A tryptophan sits on a loop of our target, a bacterial thioredoxin domain-containing protein, in a site it shares with other aromatic side chains and a short helix. Facing it is a minibinder of 84 residues.

Here is the target: MTEKKQFTLPLGSQAPNFNLKATDEKNYQLSDFDSAKLLVLFFTCNHCPYVINSDEITRKTVEKYKDRGVDFIAINSNSETTYPEDSFQNMIERMKQYHFPWTYLHDSSQGIALAYGALRTPHFFVFDDKRRLIYTGRAVDSPREPLKITVNDLEDAIEDYLHERPIKKPLTNPIGCNVKWKGKDKHWMPDDACDLT

And here is the starting binder, our first baseline: GPIPLTPEELELAREAREAMEREGADPARARRFAEAFERAHRDPTRATREAFIAAAEEVWFHSDDEEIDELLFLLLRPLYQAMN

Folding the sequences together gives this model.
Amino acid sequence: MTEKKQFTLPLGSQAPNFNLKATDEKNYQLSDFDSAKLLVLFFTCNHCPYVINSDEITRKTVEKYKDRGVDFIAINSNSETTYPEDSFQNMIERMKQYHFPWTYLHDSSQGIALAYGALRTPHFFVFDDKRRLIYTGRAVDSPREPLKITVNDLEDAIEDYLHERPIKKPLTNPIGCNVKWKGKDKHWMPDDACDLT
Amino acid sequence: GPIPLTPEELELAREAREAMEREGADPARARRFAEAFERAHRDPTRATREAFIAAAEEVWFHSDDEEIDELLFLLLRPLYQAMN
């Protein structure tokens, strides 16, 4: 193995391009979000308990920042052959049921999850106005048990950027289920993965 | 312009090729990986890099070997990043 143990997109990296179908049946590219001061992209799914128990917290974050130049994009990269619940149709049904305020993209080939080095659901990536990565990791420290939350690392990073401060904590470990890779065991993760912190 | 493989990408690709030979990956996929790697190295264009990414993904999605899987996970990200 090389000495470089960077499984997830390194800080400062340019955002990988995408062209993915959303639940509104339209295709979206990275450049469709060019007007945003910040772009928050997060890998998610339709059924993971960490996603389910934290989606309302994420909705509140979106509502807090939507008029401050921050756009939010969700990507489902989970293999639907592993969990049929992650099908595109179930993505549509979930958006109809909950009316989440983000664009929800289907990475059916998993190429975008590979390009970002996404490890868990949810896993957040924050890109500045030049689309360089300034934060990656979790949103909150206790996504499964909201009453135990003590910090919102995602919002802290957004606030640092919007106030032109250095990002105090640009890396945190995502908390969630593993991304479900096509052809892999449902528990697969890189064994030698460096924690982000 | 040309998109040369970085030293890290070269090392990961060589290690992945060796692991495929050792672990008995599907011979046709392993051969296509080695050929696409050589072409991307000798003639580093966007097209040869796209073909190399495709060949690597073919091995990745059919692999059940931990060493191959980790090497390809490490390799594919920088290959994709250079396609921006």
């Amino acid at each position: 193995m090389t000495e470089k143990k960077q499984f997830t997109l390194p800080l400062g990296s340019q955002a990988p391009n995408f062209n993915l179908k959303a639940t509104d049946e339209k295709n979206y590219q990275l450049s469709d979000f060019d007007s945003a001061k910040l772009l928050v992209l997060f890998f998610t799914c339709n059924h993971c308990p960490y996603v389910i128990n934290s989606d309302e917290i994420t909705r509140k974050t979106v509502e807090k920042y939507k008029d401050r130049g921050v756009d939010f994009i969700a990507i489902n990269s989970n293999s639907e052959t592993t969990y049929p619940e992650d099908s595109f149709q179930n993505m549509i049904e979930r958006m109809k049921q909950y009316h989440f305020p983000w664009t929800y993209l289907h990475d059916s080939s998993q190429g975008i999850a590979l390009a970002y080095g996404a490890l868990r659901t949810p896993h957040f990536f924050v890109f500045d106005d030049k689309r360089r990565l300034i934060y990656t990791g979790r949103a909150v420290d206790s996504p499964r048990e909201p009453l135990k939350i003590t910090v919102n690392d995602l919002e802290d990073a957004i606030e640092d950027y919007l106030h032109e401060r250095p990002i105090k904590k640009p890396l945190t470990n995502p908390i969630g289920c593993n991304v479900k890779w096509k052809g892999k065991d449902k528990h697969w993760m890189p064994d030698d993965a460096c924690d982000l912190t | 312009g040309p998109i040369p493989l970085t030293p890290e990408e070269l090392e990961l690709a060589r290690e992945a090729r060796e692991a495929m030979e050792r672990e008995g990956a599907d011979p046709a996929r392993a051969r296509r990986f080695a050929e696409a790697f050589e072409r991307a190295h000798r003639d580093p264009t966007r097209a040869t890099r796209e073909a190399f990414i495709a060949a690597a993904e073919e091995v990745w999605f059919h692999s059940d070997d931990e060493e191959i899987d980790e090497l390809l996970f490490l390799l594919l990200r920088p290959l994709y990043q250079a396609m921006n």

All the structures and outcomes we'll discuss come from computer predictions of the interface, with nothing measured.

We begin by changing the binder from E to R at position 15 and S to N at position 63. E15, on helix 1, has no lasting target contact, while S63, in a loop, makes a backbone hydrogen bond to target K184. Seemingly, this mutant's predicted affinity is far below the baseline's. No reliable bound arrangement emerges. The loop may be disturbed, but we can't separate the changes.

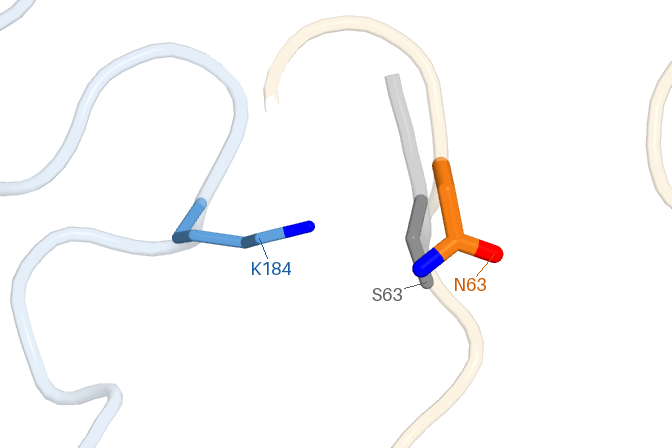
S to N at position 63 beside target K184, with the old side chain gray, the new one orange and the target blue. These views use one predicted model apiece and draw its polar contacts as dashes; the text counts only contacts that most of the models share.

Consider D to I at position 69, on helix 4, where the aspartate lies against target K184 and W188 and forms a salt bridge with the lysine. Predicted affinity is neither appreciably raised nor lowered. Isoleucine still touches both residues, suggesting the bridge is dispensable here. We keep aspartate.

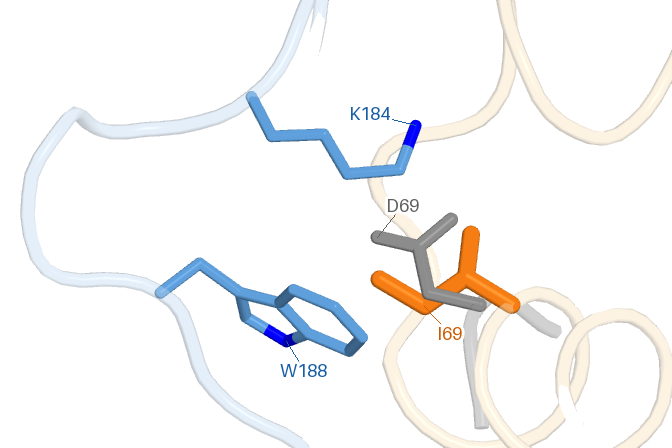
D to I at position 69, with target K184 and W188.

Looking at R to Q at position 46, a helix 3 residue with no regular target partner, the computed verdict is neutral. Glutamine finds no partner either, which probably explains it, and the baseline stands.

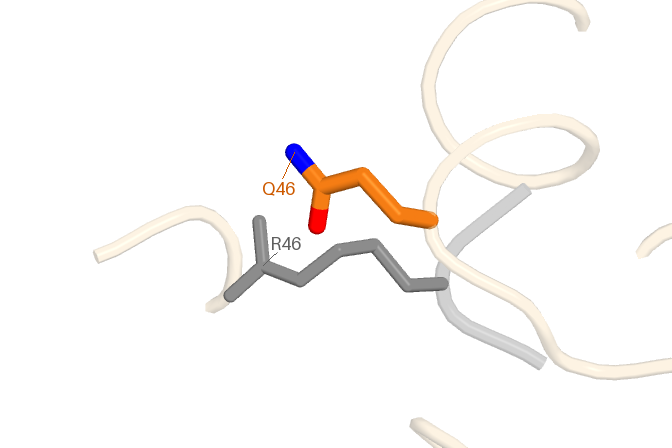
R to Q at position 46, with no target residue near enough to draw.

Let's talk about E to A at position 15, where the glutamate stays off the target. It leaves predicted binding about the same. Alanine stays off too, and although binder E70 gains a salt bridge to target K5, we don't carry the change forward.

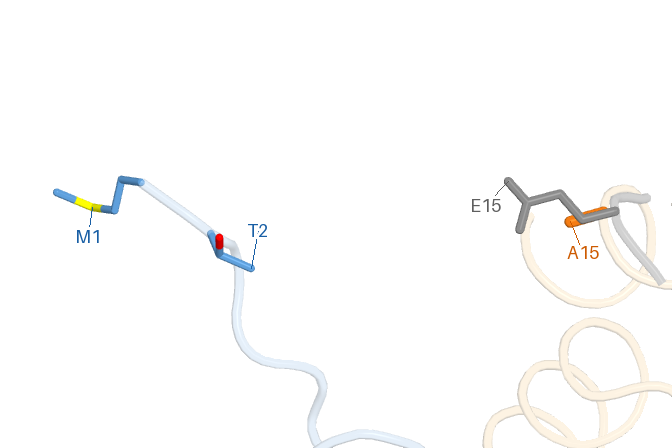
E to A at position 15, with target M1 and T2.

Next come E to D at position 8 and N to V at position 84. E8 lies outside the interface, while the terminal N84 touches target P16 and N17 and hydrogen-bonds to the backbone of target A15 and N17. This mutant's modelled affinity appears lower than the baseline's. Valine keeps only P16, and position 8 remains uninvolved, so the lost hydrogen bonds are a plausible cause.

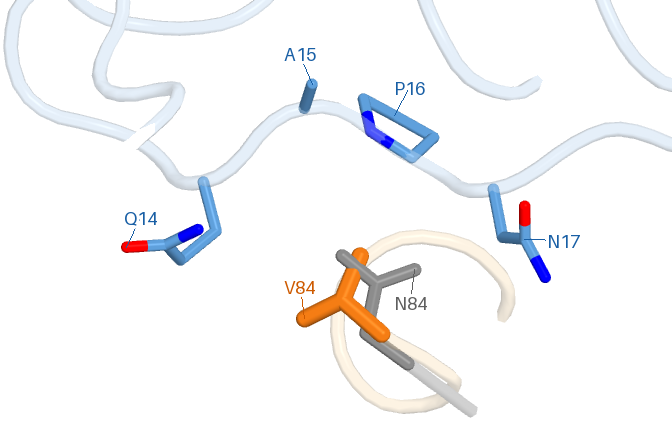
N to V at position 84, with target Q14, A15, P16 and N17.

Consider E to L at position 70 with Y to E at position 80. E70 touches target F7 and bonds to the backbone of the similarly charged D192, and Y80 covers target G111, L114 and A115. Predicted affinity is sharply lowered, with no dependable placement for the binder. A charge facing that nonpolar helix could be costly, though either change may contribute.

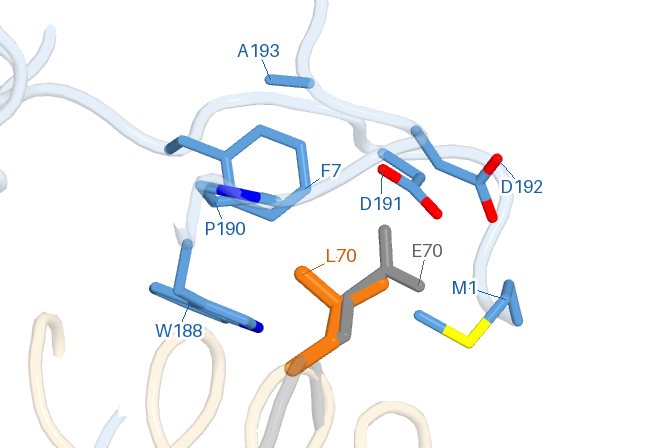
E to L at position 70, laid onto the baseline pose near target F7, W188 and D192.

Now we look at F to R at position 61, on helix 3, where phenylalanine rests against target K182. The predicted verdict is strongly favorable. Arginine keeps that contact and adds hydrogen bonds to target Q110 and the backbone of S109 and K182. Its length and hydrogen-bond donors probably suit this polar edge. This mutant becomes the baseline.

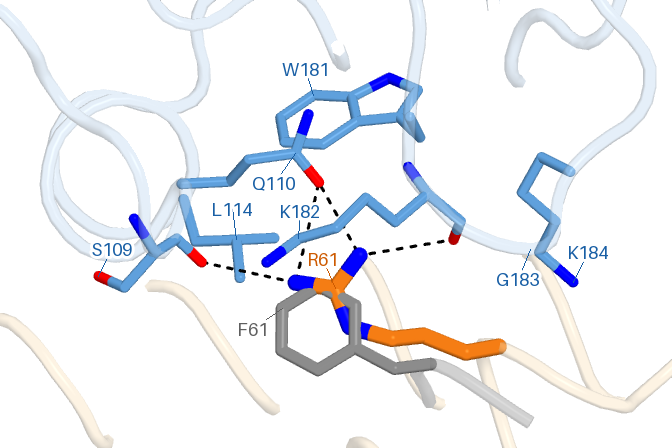
F to R at position 61, with target S109, Q110 and K182.

Let's talk about W to R at position 60 with S to N at position 63. W60 nestles among target L114, W181, K184 and W188, and both old residues make backbone hydrogen bonds to K184. The pair badly hurts predicted binding, leaving no credible complex. Arginine may fit poorly among nonpolar groups beside a lysine, but the change at 63 also featured in our first mutant, so blame is uncertain.

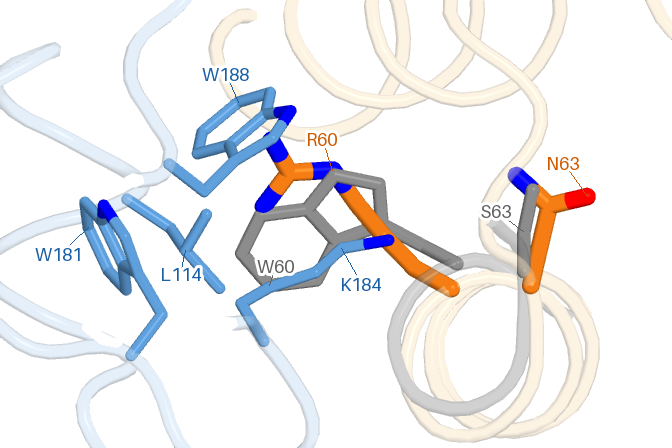
W to R at position 60 and S to N at position 63, laid onto the baseline pose near target L114, W181, K184 and W188.

Take R to Y at position 61 with N to Q at position 84. R61 bonds to target S109, Q110 and K182, and N84 to target A15 and N17. Seemingly, computed affinity is far lower than the baseline's. Tyrosine merely touches K182, and glutamine N17. Losing hydrogen bonds at both places likely explains the drop.

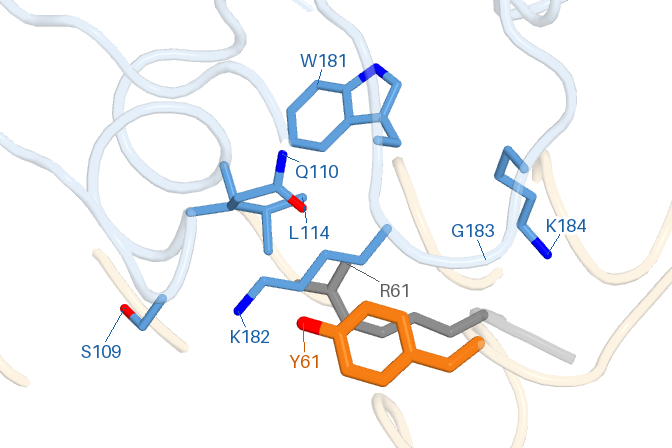
R to Y at position 61, with target S109, Q110 and K182.

Consider F to R at position 73, whose ring sits among target F7, L114, L119, W181, W188 and P190. Expected affinity is greatly lowered. Arginine gains a salt bridge to target D192, but of the ring's partners it keeps only F7 and L114. A charge pair apparently cannot make up for leaving this hydrophobic pocket poorly filled.

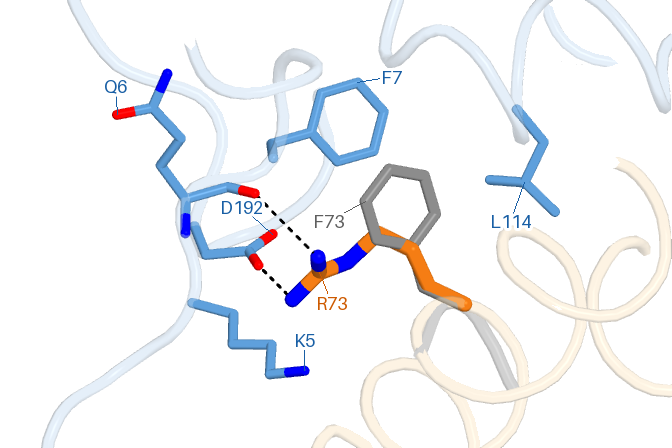
F to R at position 73, with the old binder laid onto the new pose near target F7, L114 and D192.

We turn to Y to L at position 80 and N to M at position 84. Tyrosine lies along target G111, L114 and A115, and asparagine holds the target loop from A15 to N17. Looking at the pair, the modelled verdict is favorable. Leucine retains L114 and A115, while methionine gives up the hydrogen bonds but touches P16 and N17 and reaches target I112 and A115. That added nonpolar contact may help, though neither change is tested alone. Both join R61 in the baseline.

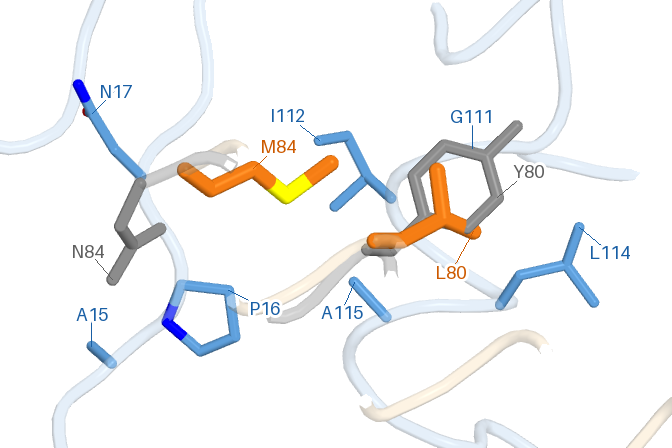
Y to L at position 80 and N to M at position 84, with target P16, N17, I112, L114 and A115.

Let's talk about R to Y at position 77. This helix 4 arginine hydrogen-bonds to the backbone of target Q6 and F7 and lies against T8, L9, P10 and A115. The change hurts predicted binding severely. Tyrosine bonds to the L9 backbone and keeps A115, but it probably can't reproduce arginine's broad hold on that loop.

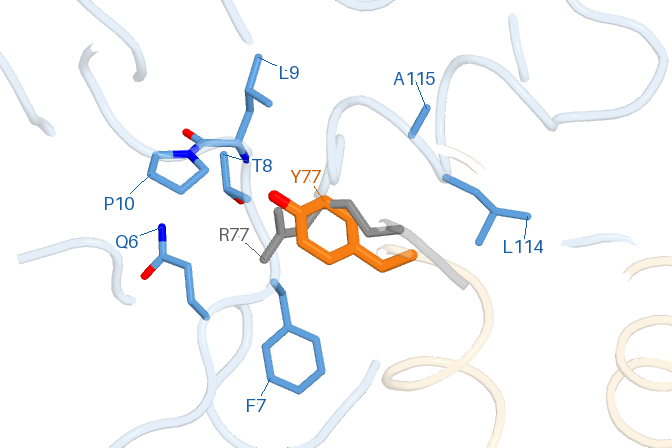
R to Y at position 77, with target Q6, F7, L9 and A115.

Now take R to E at position 61 and F to M at position 73, replacing the hydrogen-bond donor near target Q110 and the ring in the hydrophobic pocket. This mutant's predicted affinity appears much lower than the baseline's. Glutamate touches target K182 without the hydrogen bonds, and methionine keeps most pocket contacts but loses target G117 and L119. Both losses may matter.

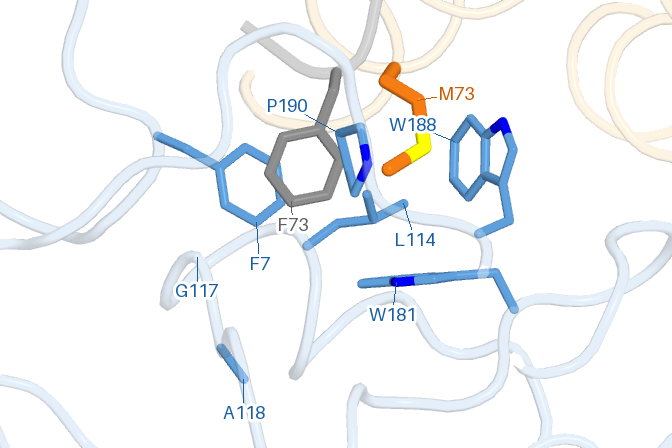
F to M at position 73, with target F7, L114, W181 and W188.

Consider W to M at position 60 with E to L at position 70. W60 meets target L114, W181, K184 and W188, and E70 leans on target F7. Computed affinity is steeply lowered, and the binder can't be placed with any certainty. Methionine may lack the breadth of tryptophan, but leucine at 70 has accompanied a large drop before, so either could be responsible.

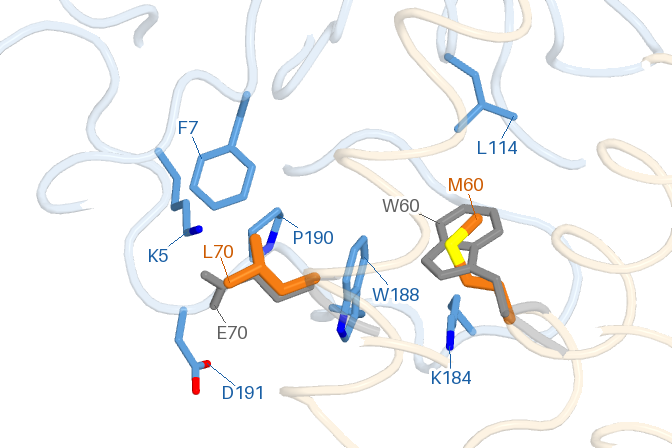
W to M at position 60 and E to L at position 70, laid onto the baseline pose near target F7, L114, K184 and W188.

Here are L to S at position 74 and L to F at position 80. L74 touches target K5 and F7, and L80 target L114 and A115. Looking at these, the predicted verdict is unfavorable. Serine only grazes F7, whereas phenylalanine keeps leucine's partners and adds target G111. Lost packing at 74 seems the likelier cause, though it isn't isolated.

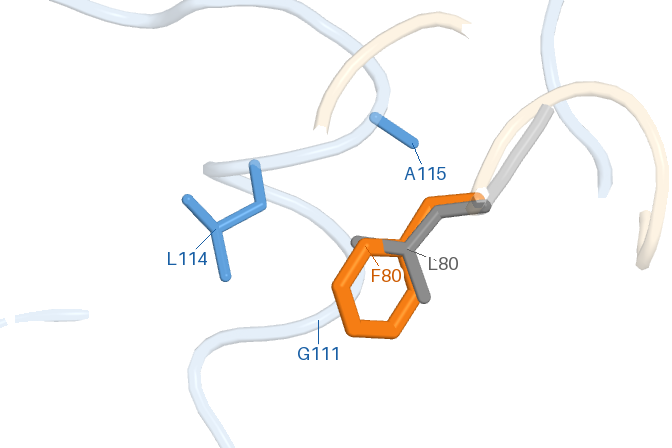
L to F at position 80, with target G111, L114 and A115.

Let's talk about E to F at position 70 with R to L at position 77. E70 rests on target F7, and R77 grips the loop around it. Together the changes do great harm to modelled binding, and no trustworthy pose results. Leucine's side chain cannot donate hydrogen bonds, a possible reason, but we have no contacts to confirm it.

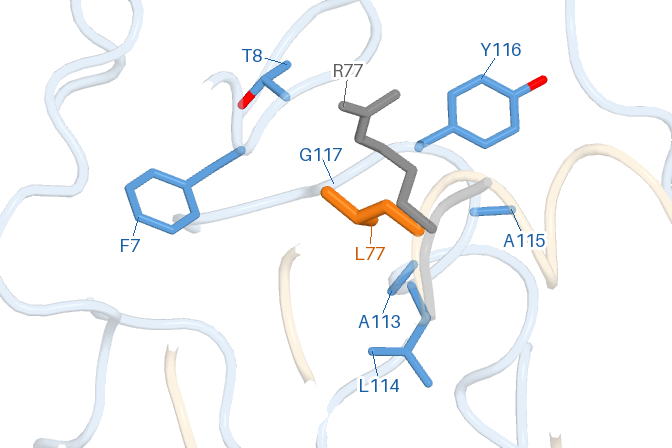
R to L at position 77, laid onto the baseline pose near target F7, T8 and A115.

Take R to K at position 61 with L to E at position 80. R61 bonds to target S109, Q110 and K182, while L80 covers target L114 and A115. Seemingly, predicted affinity falls far below the baseline's. The binder sits differently, with lysine just brushing target R144 and glutamate finding no stable partner. As before, a charge may be unwelcome against that helix, so we can't judge lysine alone.

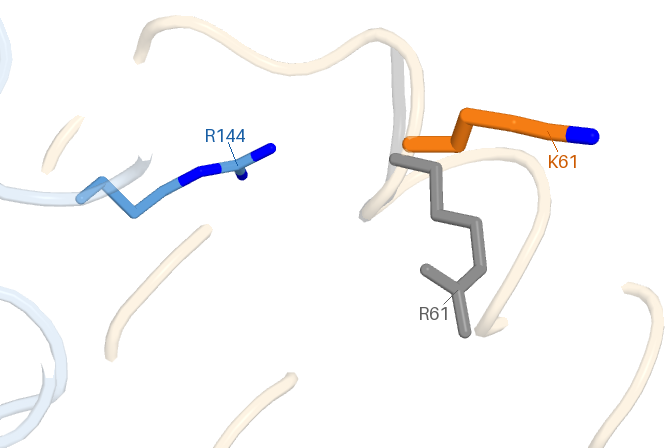
R to K at position 61, with the old binder laid onto the new pose near target R144.

Our best design therefore carries F to R at position 61, Y to L at position 80 and N to M at position 84. It is predicted to bind far better than the start, through a confidently modelled interface.

Here is its sequence: GPIPLTPEELELAREAREAMEREGADPARARRFAEAFERAHRDPTRATREAFIAAAEEVWRHSDDEEIDELLFLLLRPLLQAMM

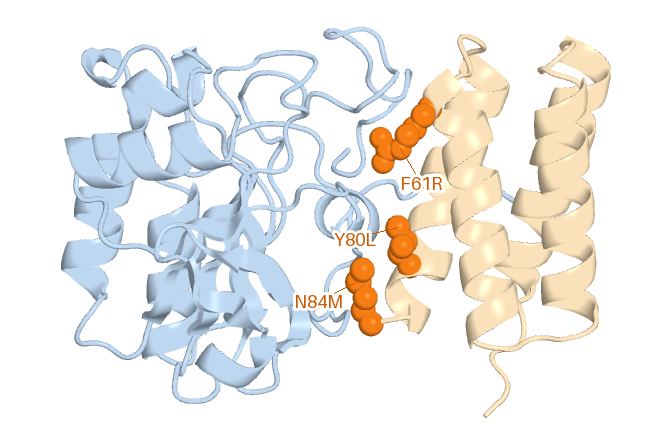
The whole final complex, target pale blue and binder pale orange, with the changed side chains at 61, 80 and 84 as orange spheres.

So what does this target want? The predictions favor an aromatic core, with binder F73, and probably W60, against target L114, W181 and W188. Around it they favor arginines that reach the target's backbone, at 61 near S109 and K182 and at 77 near Q6 and F7. They also favor leucine at 80 paired with methionine at 84 along the target's nonpolar helix, and possibly leucine at 74 against target F7. Binder positions 15, 46 and 69 tolerate the single changes tried. The predictions argue against a charge at 73 or an aromatic ring in place of either arginine, and, less certainly because those changes come in pairs, against glutamate at 80 or disturbing binder W60, S63 and E70.